The starting design is a 91-residue helical minibinder directed at type II secretion system protein G from Methylophaga. Every structure and binding outcome described here comes from computational prediction, with none measured experimentally.

Target sequence: MLSIIFIAFINNYDTTDTKLTAQENVLRHELIVMRSAITQYHSVMNTYPHSLEQLVDTGYLRHIPVDPITNSHETWELIRHAETDEVISDVRSGSRLMSSKGTPYSDW

Starting design: SEEEEIEELVEEMIELIKLIEPDDSLADSFKSNYKMLKKKKKPSLAQVIALIRPYVDFYLKDDDLTEEQRKELNKFLKKLQKMEERVKKNQ

Here is the predicted structure of the unmutated complex.
């Protein structure tokens, strides 16, 4: 019966992997939506926003989403423009963890 | 017309999102964001491209796309690039 125990272990692993996959799908969607808000702001204003809060205040983003990996809306890593530290051009997860695909969440 | 080109591009992007994503949540988010863009003022092609480009950029980095999904992504990318070049020349 090692095969039966192994099959049961695999089924339990698949259930855990499905939950992580759902959280990772949420992260993907949140990154895309925030990046689109940044580019939308830039296309209208001809400058980048200073913060995610500015995107919410100006209506380009409905709310600052919760990162499903960190469980916080305050851990997003803001990527600043090279010549000025006052505006953001990109956003990434603040998690240092490795994803199910073997890439750090901070590289997505 | 530019308006007709925009609506076609948006519909094609929605179809691409539905081909790639396991559910409708991201396509619905994209539709909502486009609706919000239209509510403020008639959008320019540049503004619609700005809405779309981050979706395409994210998908271009995705190593897990099927061969069919990547083919359709690249086909859409070529169309998007032509429109981006037209916008750059008019600026």
């Amino acid at each position: 019966m090692l095969s039966i125990i192994f099959i049961a272990f695999i089924n339990n692993y698949d259930t855990t992997d499905t939950k992580l996959t759902a959280q990772e799908n949420v992260l993907r969607h949140e990154l895309i939506v925030m990046r689109s808000a940044i580019t939308q702001y830039h296309s209208v204003m001809n400058t980048y926003p200073h913060s995610l809060e500015q995107l919410v205040d100006t209506g380009y983003l409905r709310h600052i989403p919760v990162d499903p990996i960190t469980n916080s809306h305050e851990t997003w890593e803001l990527i600043r423009h090279a010549e000025t530290d006052e505006v953001i051009s990109d956003v990434r997860s603040g998690s240092r963890l490795m994803s199910s695909k073997g890439t750090p969440y901070s590289d997505w | 017309s530019e308006e007709e080109e925009i609506e076609e591009l948006v519909e094609e992007m929605i179809e691409l999102i539905k081909l790639i994503e396991p559910d409708d949540s991201l396509a619905d988010s994209f539709k909502s964001n486009y609706k919000m863009l239209k509510k403020k003022k008639k959008p320019s092609l540049a503004q619609v491209i700005a809405l779309i480009r981050p979706y395409v950029d994210f998908y271009l980095k995705d190593d897990d796309l099927t061969e069919e999904q990547r083919k359709e992504l690249n086909k859409f990318l070529k169309k998007l690039q032509k429109m981006e070049e037209r916008v750059k020349k008019n600026q």

The binder lays its third helix along a target helix, with Gln47, Ala50, Leu51, Pro54, Tyr55 and Phe58 covering the stretch from target Arg28 to Val44. Binder Glu21, Ser25 and Leu26 gather around target His29, while binder Asp62 and Asp64 form salt bridges with target Lys101. Each round mutates the working design, the best binder so far, and is judged against it.

## Round 1

Leu26 to Met and Leu51 to Glu replace side chains resting on target His29 and Gln40, respectively. The pair is predicted to be strongly deleterious. No reliable pose emerges; placing a charge at position 51 may be costly, but neither mutation is tested alone.

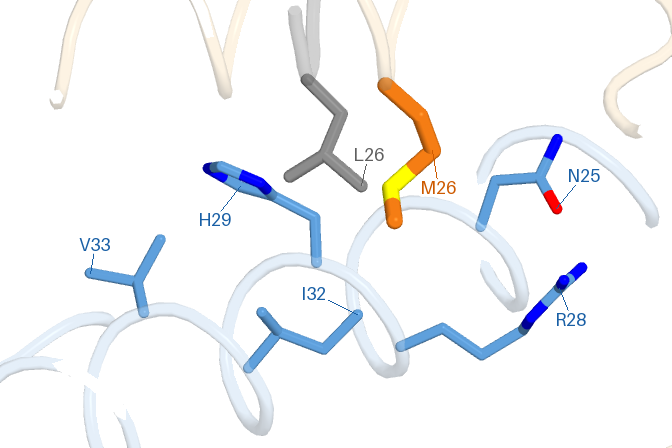
Leu26 to Met near target His29 and Ile32, with the old side chain gray, the new one orange and target residues blue. Here and below, any dashes link polar atoms that lie close in one sampled model; the text goes by what most predictions agree on, which may be fewer bonds.

## Round 2

Ala50 to Val alters a helix 3 residue that touches target Thr39 and shares a backbone hydrogen bond with it. Predicted binding is much worse. Valine reaches target Thr39, Gln40 and Ser43, but binder Gln47 and Leu51 lose their packing, suggesting that the branched side chain wedges the helices apart.

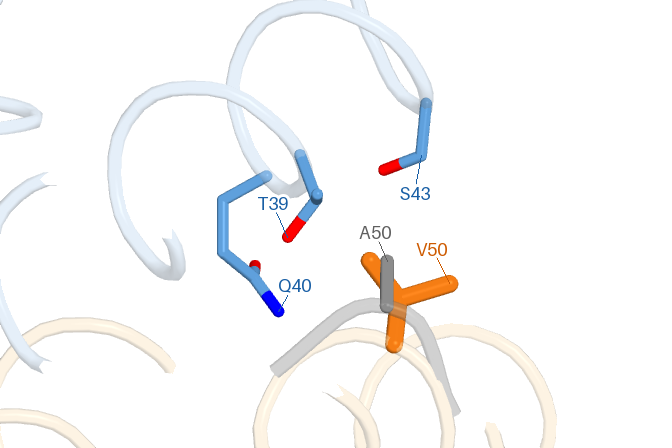
Ala50 to Val beside target Thr39, Gln40 and Ser43.

## Round 3

Ala50 to Arg, facing target Thr39, accompanies Asp62 to Gln, at a salt bridge with target Lys101. The variant is predicted to bind far worse. Its placement is uncertain, plausibly through crowding, loss of the charge pair, or both.

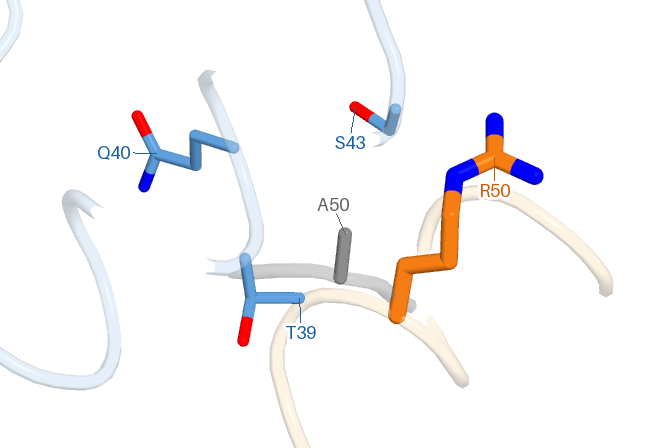
Ala50 to Arg near target Thr39, Gln40 and Ser43.

## Round 4

Glu21 to Gln changes a loop residue that pairs with target Arg28 and hydrogen-bonds to target His29. This is predicted to be highly deleterious. Glutamine holds neither contact despite its similar size, so the negative charge probably matters.

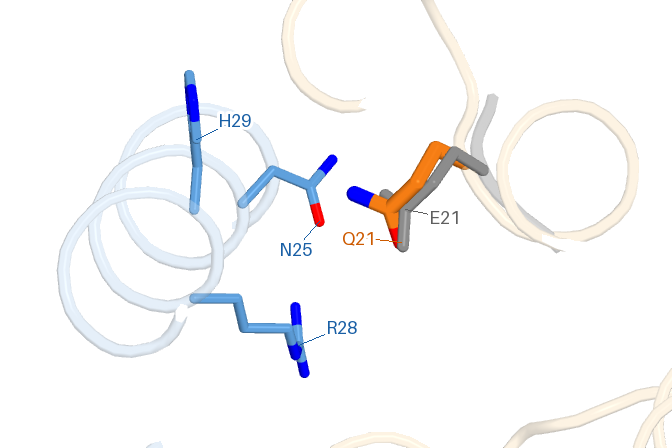
Glu21 to Gln with target Arg28 and His29.

## Round 5

Met36 to Gln, in helix 2, and Ala50 to Tyr replace residues that graze target Gly59 and rest on target Thr39, respectively. Much worse binding is predicted. Gln36 finds no stable partner, and Tyr50 contacts target Thr39 and Ser43 while binder Gln47 leaves target Val44, again suggesting crowding.

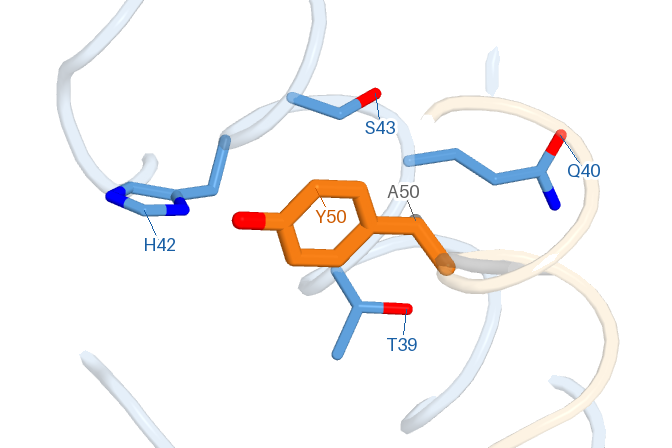
Ala50 to Tyr beside target Thr39, His42 and Ser43.

## Round 6

Gln47 to Asp and Ala50 to Asn alter the helix 3 surface over target Thr39, Gln40 and Val44. Together they are predicted to be deleterious. Both new residues reach target Ser43, but position 47 gives up its former partners and binder Pro54 leaves target Thr39, apparently a poor exchange.

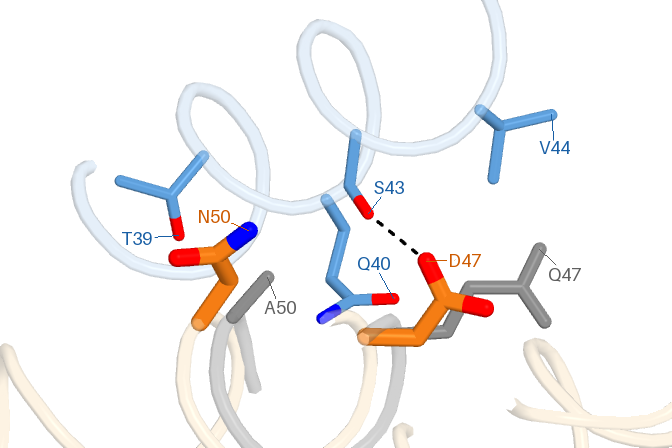
Gln47 to Asp and Ala50 to Asn with target Thr39, Ser43 and Val44.

## Round 7

Leu51 to Phe changes a residue that lies against target Gln40 and shares a backbone hydrogen bond with target Ser36. It is predicted to be beneficial and enters the working design. Both contacts persist, and binder Ser32, Asn33 and Met36 now engage target Arg62. The larger side chain may fill the space beside Gln40 better.

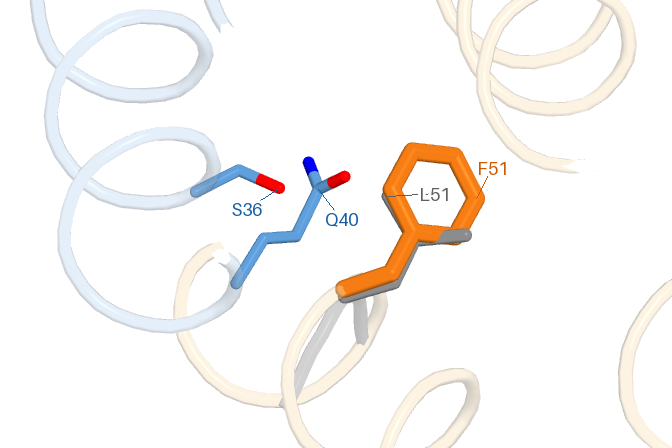
Leu51 to Phe beside target Ser36 and Gln40.

## Round 8

Pro22 to Ser changes a loop residue without a stable partner, and Phe51 to Met changes the side chain on target Gln40. The pair is predicted to be neutral and is not kept. Methionine preserves the local contacts and seems an adequate substitute, although binder Asn33 loses target Arg62 and binder Lys40 loses target Tyr60.

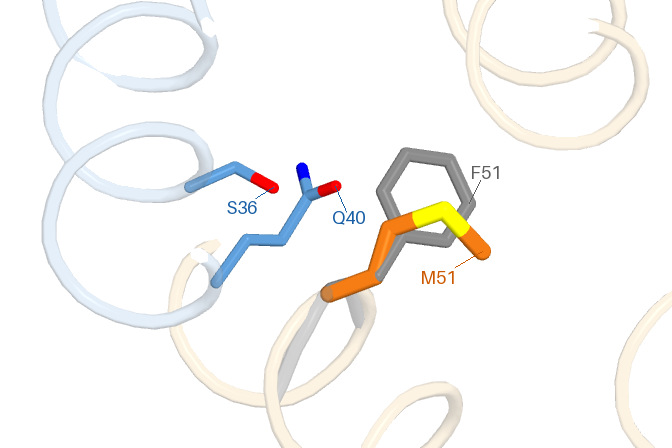
Phe51 to Met beside target Ser36 and Gln40.

## Round 9

Asn33 to Ala replaces a helix 2 residue hydrogen-bonded to target Arg62. The mutant is predicted to bind much worse. No dependable pose remains. The polar side chain appears important, though that bond alone cannot explain the result, since it disappears in round 8 without a net penalty.

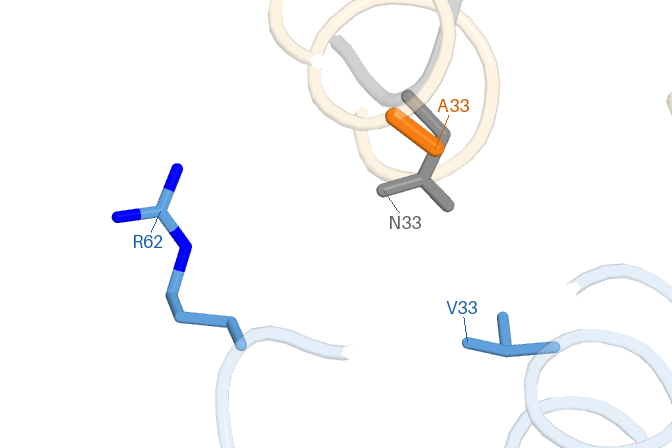
Asn33 to Ala near target Val33 and Arg62.

## Round 10

Phe51 to Leu, on target Gln40, is combined with Phe58 to Leu, on target Arg28, Leu31 and Ile32. The predicted effect is strongly deleterious. Leu58 no longer reaches target Leu31, and helix 2 loses hydrogen bonds to target Arg62. Reduced packing at 58 may compound the reversal of round 7.

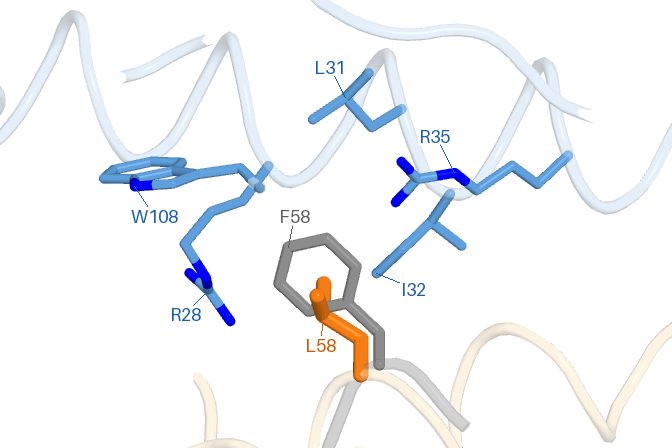
Phe58 to Leu among target Arg28, Leu31 and Ile32.

## Round 11

Asn74 to Asp alters a helix 4 position with no lasting target contact. It is predicted to be neutral, and Asn74 stays. Aspartate also touches nothing on the target, so the charge is probably too remote to matter.

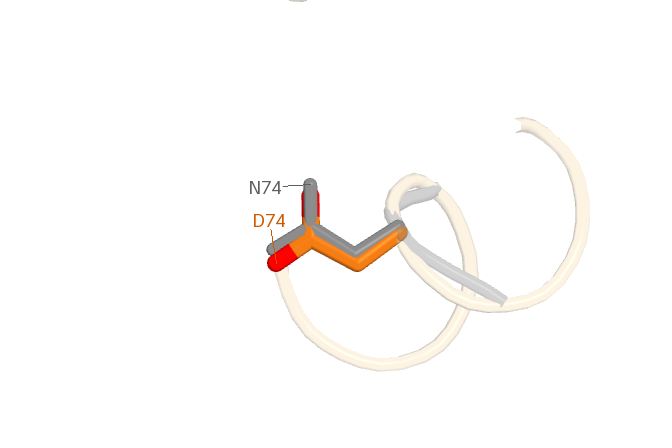
Asn74 to Asp, with the old binder overlaid on the new pose and no target residue close enough to draw.

## Round 12

Tyr55 to Trp enlarges the helix 3 ring resting on target Ile32. Binding is predicted to be far worse. Tryptophan keeps that contact, but hydrogen bonds from binder Glu21 to target His29 and binder Ser32 to target Arg62 vanish, perhaps because the larger ring shifts the binder.

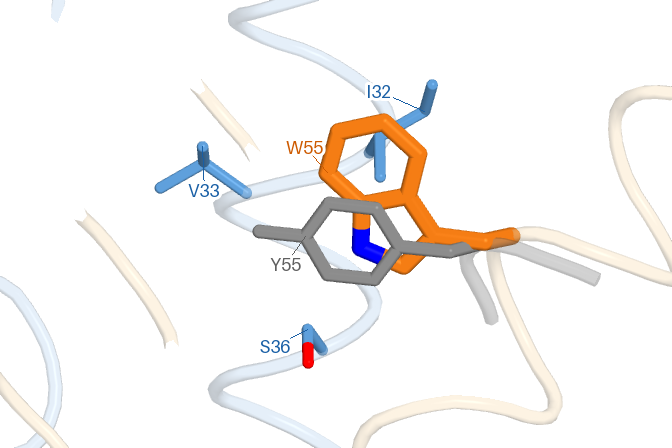
Tyr55 to Trp beside target Ile32, Val33 and Ser36.

## Round 13

Leu26 to Tyr and Phe58 to Tyr act over target His29 and the target's Arg28, Leu31 and Ile32 patch, respectively. They are predicted to be highly deleterious together. Tyr26 retains its partner, but Tyr58 loses target Leu31. A hydroxyl may suit this largely nonpolar patch poorly, though bulk at 26 could also contribute.

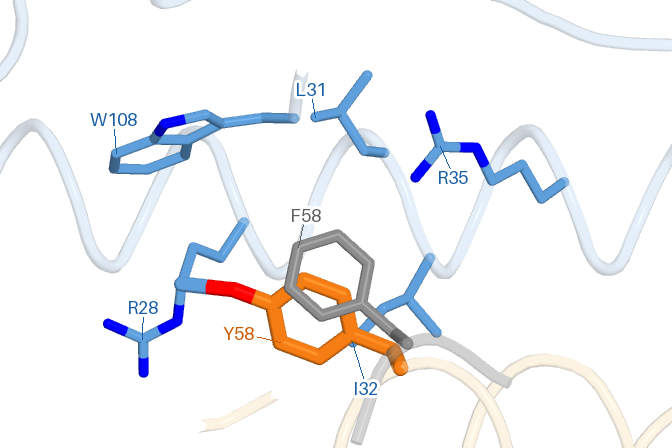
Phe58 to Tyr among target Arg28, Leu31 and Ile32.

## Round 14

Glu21 to Ala and Leu26 to Ile change two partners of target His29, the first also paired with target Arg28. The variant is predicted to bind much worse. It cannot be placed with confidence. Losing the charge could suffice, as in round 4, leaving isoleucine's effect unknown.

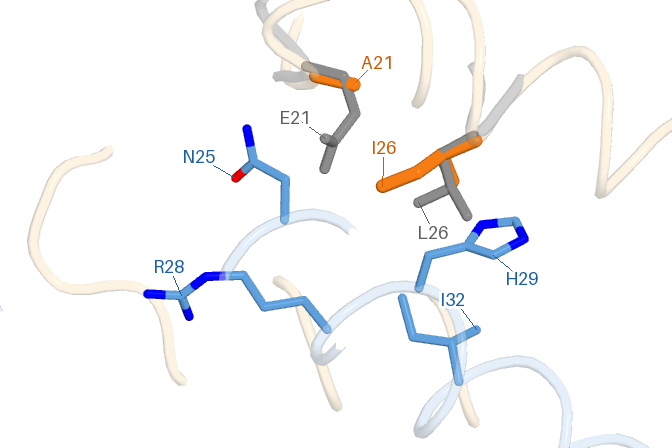
Glu21 to Ala and Leu26 to Ile near target Arg28 and His29.

## Round 15

Asp23 to Thr replaces a loop residue that only brushes target Asn25. Worse binding is predicted. Threonine makes no persistent contact, and so small a difference does not readily explain the outcome.

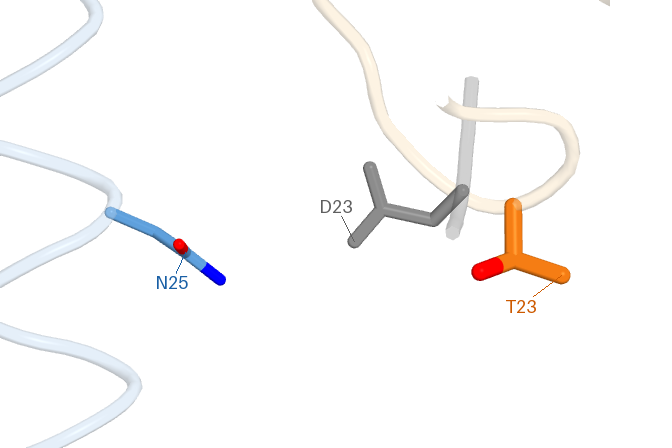
Asp23 to Thr near target Asn25.

## Round 16

Ala50 to Arg and Tyr55 to Trp enlarge the side chains on target Thr39 and Ile32. The combination is predicted to be strongly deleterious. No convincing pose is found, consistent with the crowding inferred earlier at both sites.

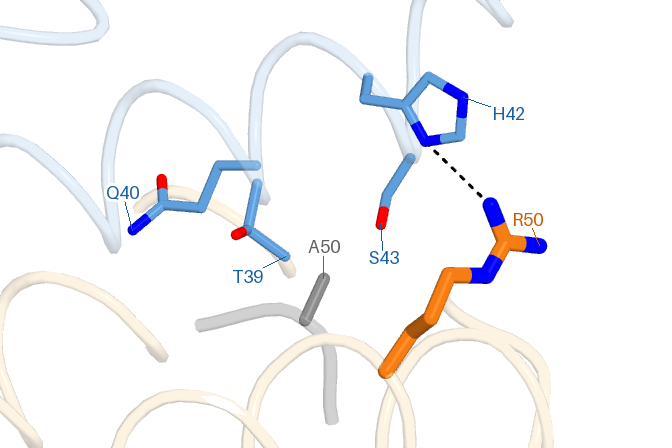
Ala50 to Arg near target Thr39, His42 and Ser43.

## Round 17

Leu37 to Arg changes a helix 2 residue that skims target Gln40, and Phe51 to Met changes one packed against it. The variant is predicted to bind better and becomes the working design. Arg37 hydrogen-bonds to the backbone of target Gly59 and lies against target Tyr60, while Met51 keeps the existing contacts. Binder Ser32 and Asn33 release target Arg62, and Asn33 bonds to target Gln40 instead. Arginine's long reach to the target loop is a plausible cause, although it is not tested separately.

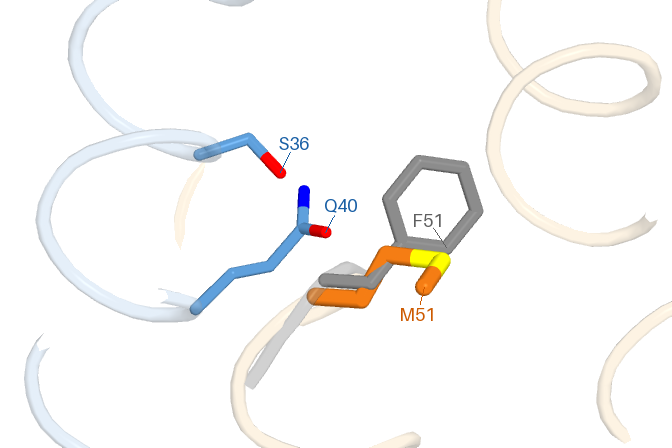
Phe51 to Met with target Ser36 and Gln40.

## Round 18

Met51 to Leu restores the starting residue opposite target Ser36 and Gln40. It is predicted to be deleterious. The same partners remain, so the contacts offer no explanation; leucine's branched shape may simply fit less closely.

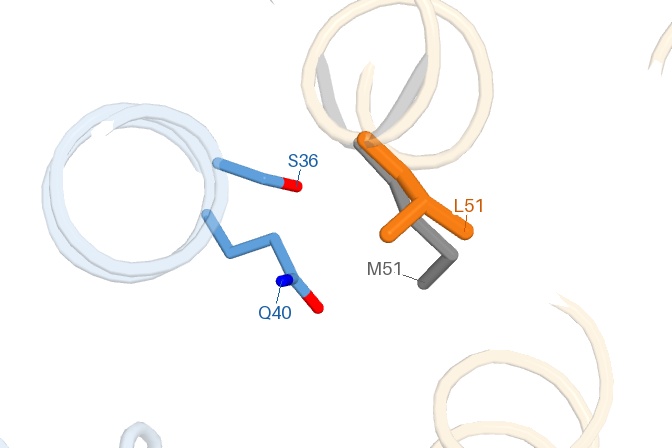
Met51 to Leu beside target Ser36 and Gln40.

## Round 19

Leu26 to Gln, on target His29, accompanies Asp64 to Asn, at a salt bridge with target Lys101. Far worse binding is predicted. The pose becomes unreliable, which could reflect lost nonpolar packing, lost charge pairing, or both.

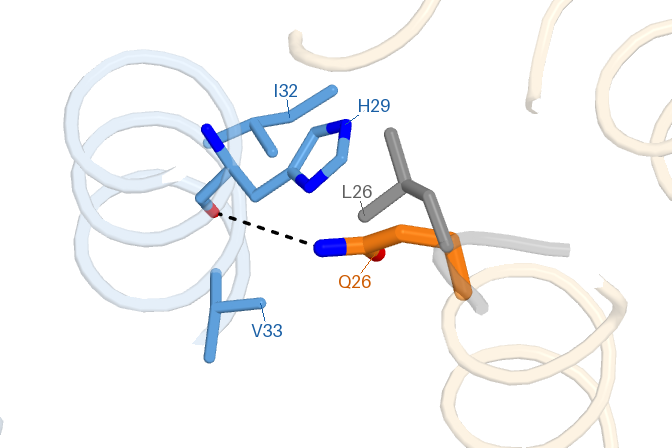
Leu26 to Gln near target His29, Ile32 and Val33.

## Final design

The best design comes from round 17 and differs from the start by Leu37 to Arg and Leu51 to Met. It is predicted to bind far better than the starting design, with a confidently modelled interface.

Final sequence: SEEEEIEELVEEMIELIKLIEPDDSLADSFKSNYKMRKKKKKPSLAQVIAMIRPYVDFYLKDDDLTEEQRKELNKFLKKLQKMEERVKKNQ

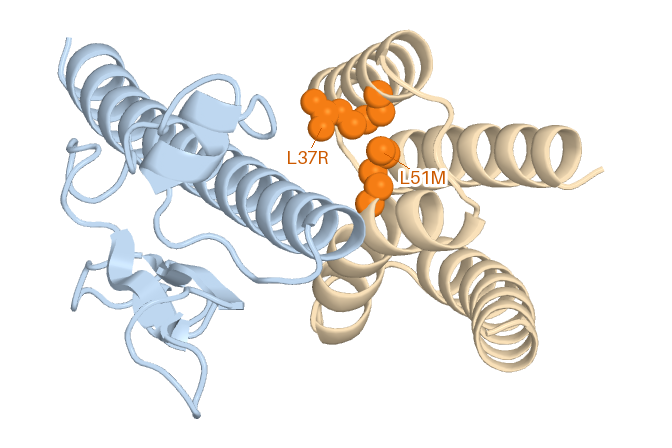
The final complex, with the target pale blue, the binder pale orange and the side chains from Leu37 to Arg and Leu51 to Met as orange spheres.

The predictions favor a closely fitted binder helix 3: small Ala50 against target Thr39, Met or Phe rather than Leu at 51 against target Gln40, Tyr55 on target Ile32, and Phe58 across target Arg28, Leu31 and Ile32. Binder Gln47 and Pro54 complete this face.

Around it, they favor a negative charge at binder position 21 for target Arg28 and His29, polar Asn33, and, alongside Met51, an Arg37 that reaches target Gly59 and Tyr60. Binder Asp23 is preferred to Thr. Keeping binder Leu26 on target His29 and the acidic loop near target Lys101 also looks prudent, although these, like Gln47 and Phe58, are mutated only in pairs. The predictions argue most clearly against enlarging Ala50, replacing Tyr55 with Trp, neutralizing Glu21 or trimming Asn33 to Ala.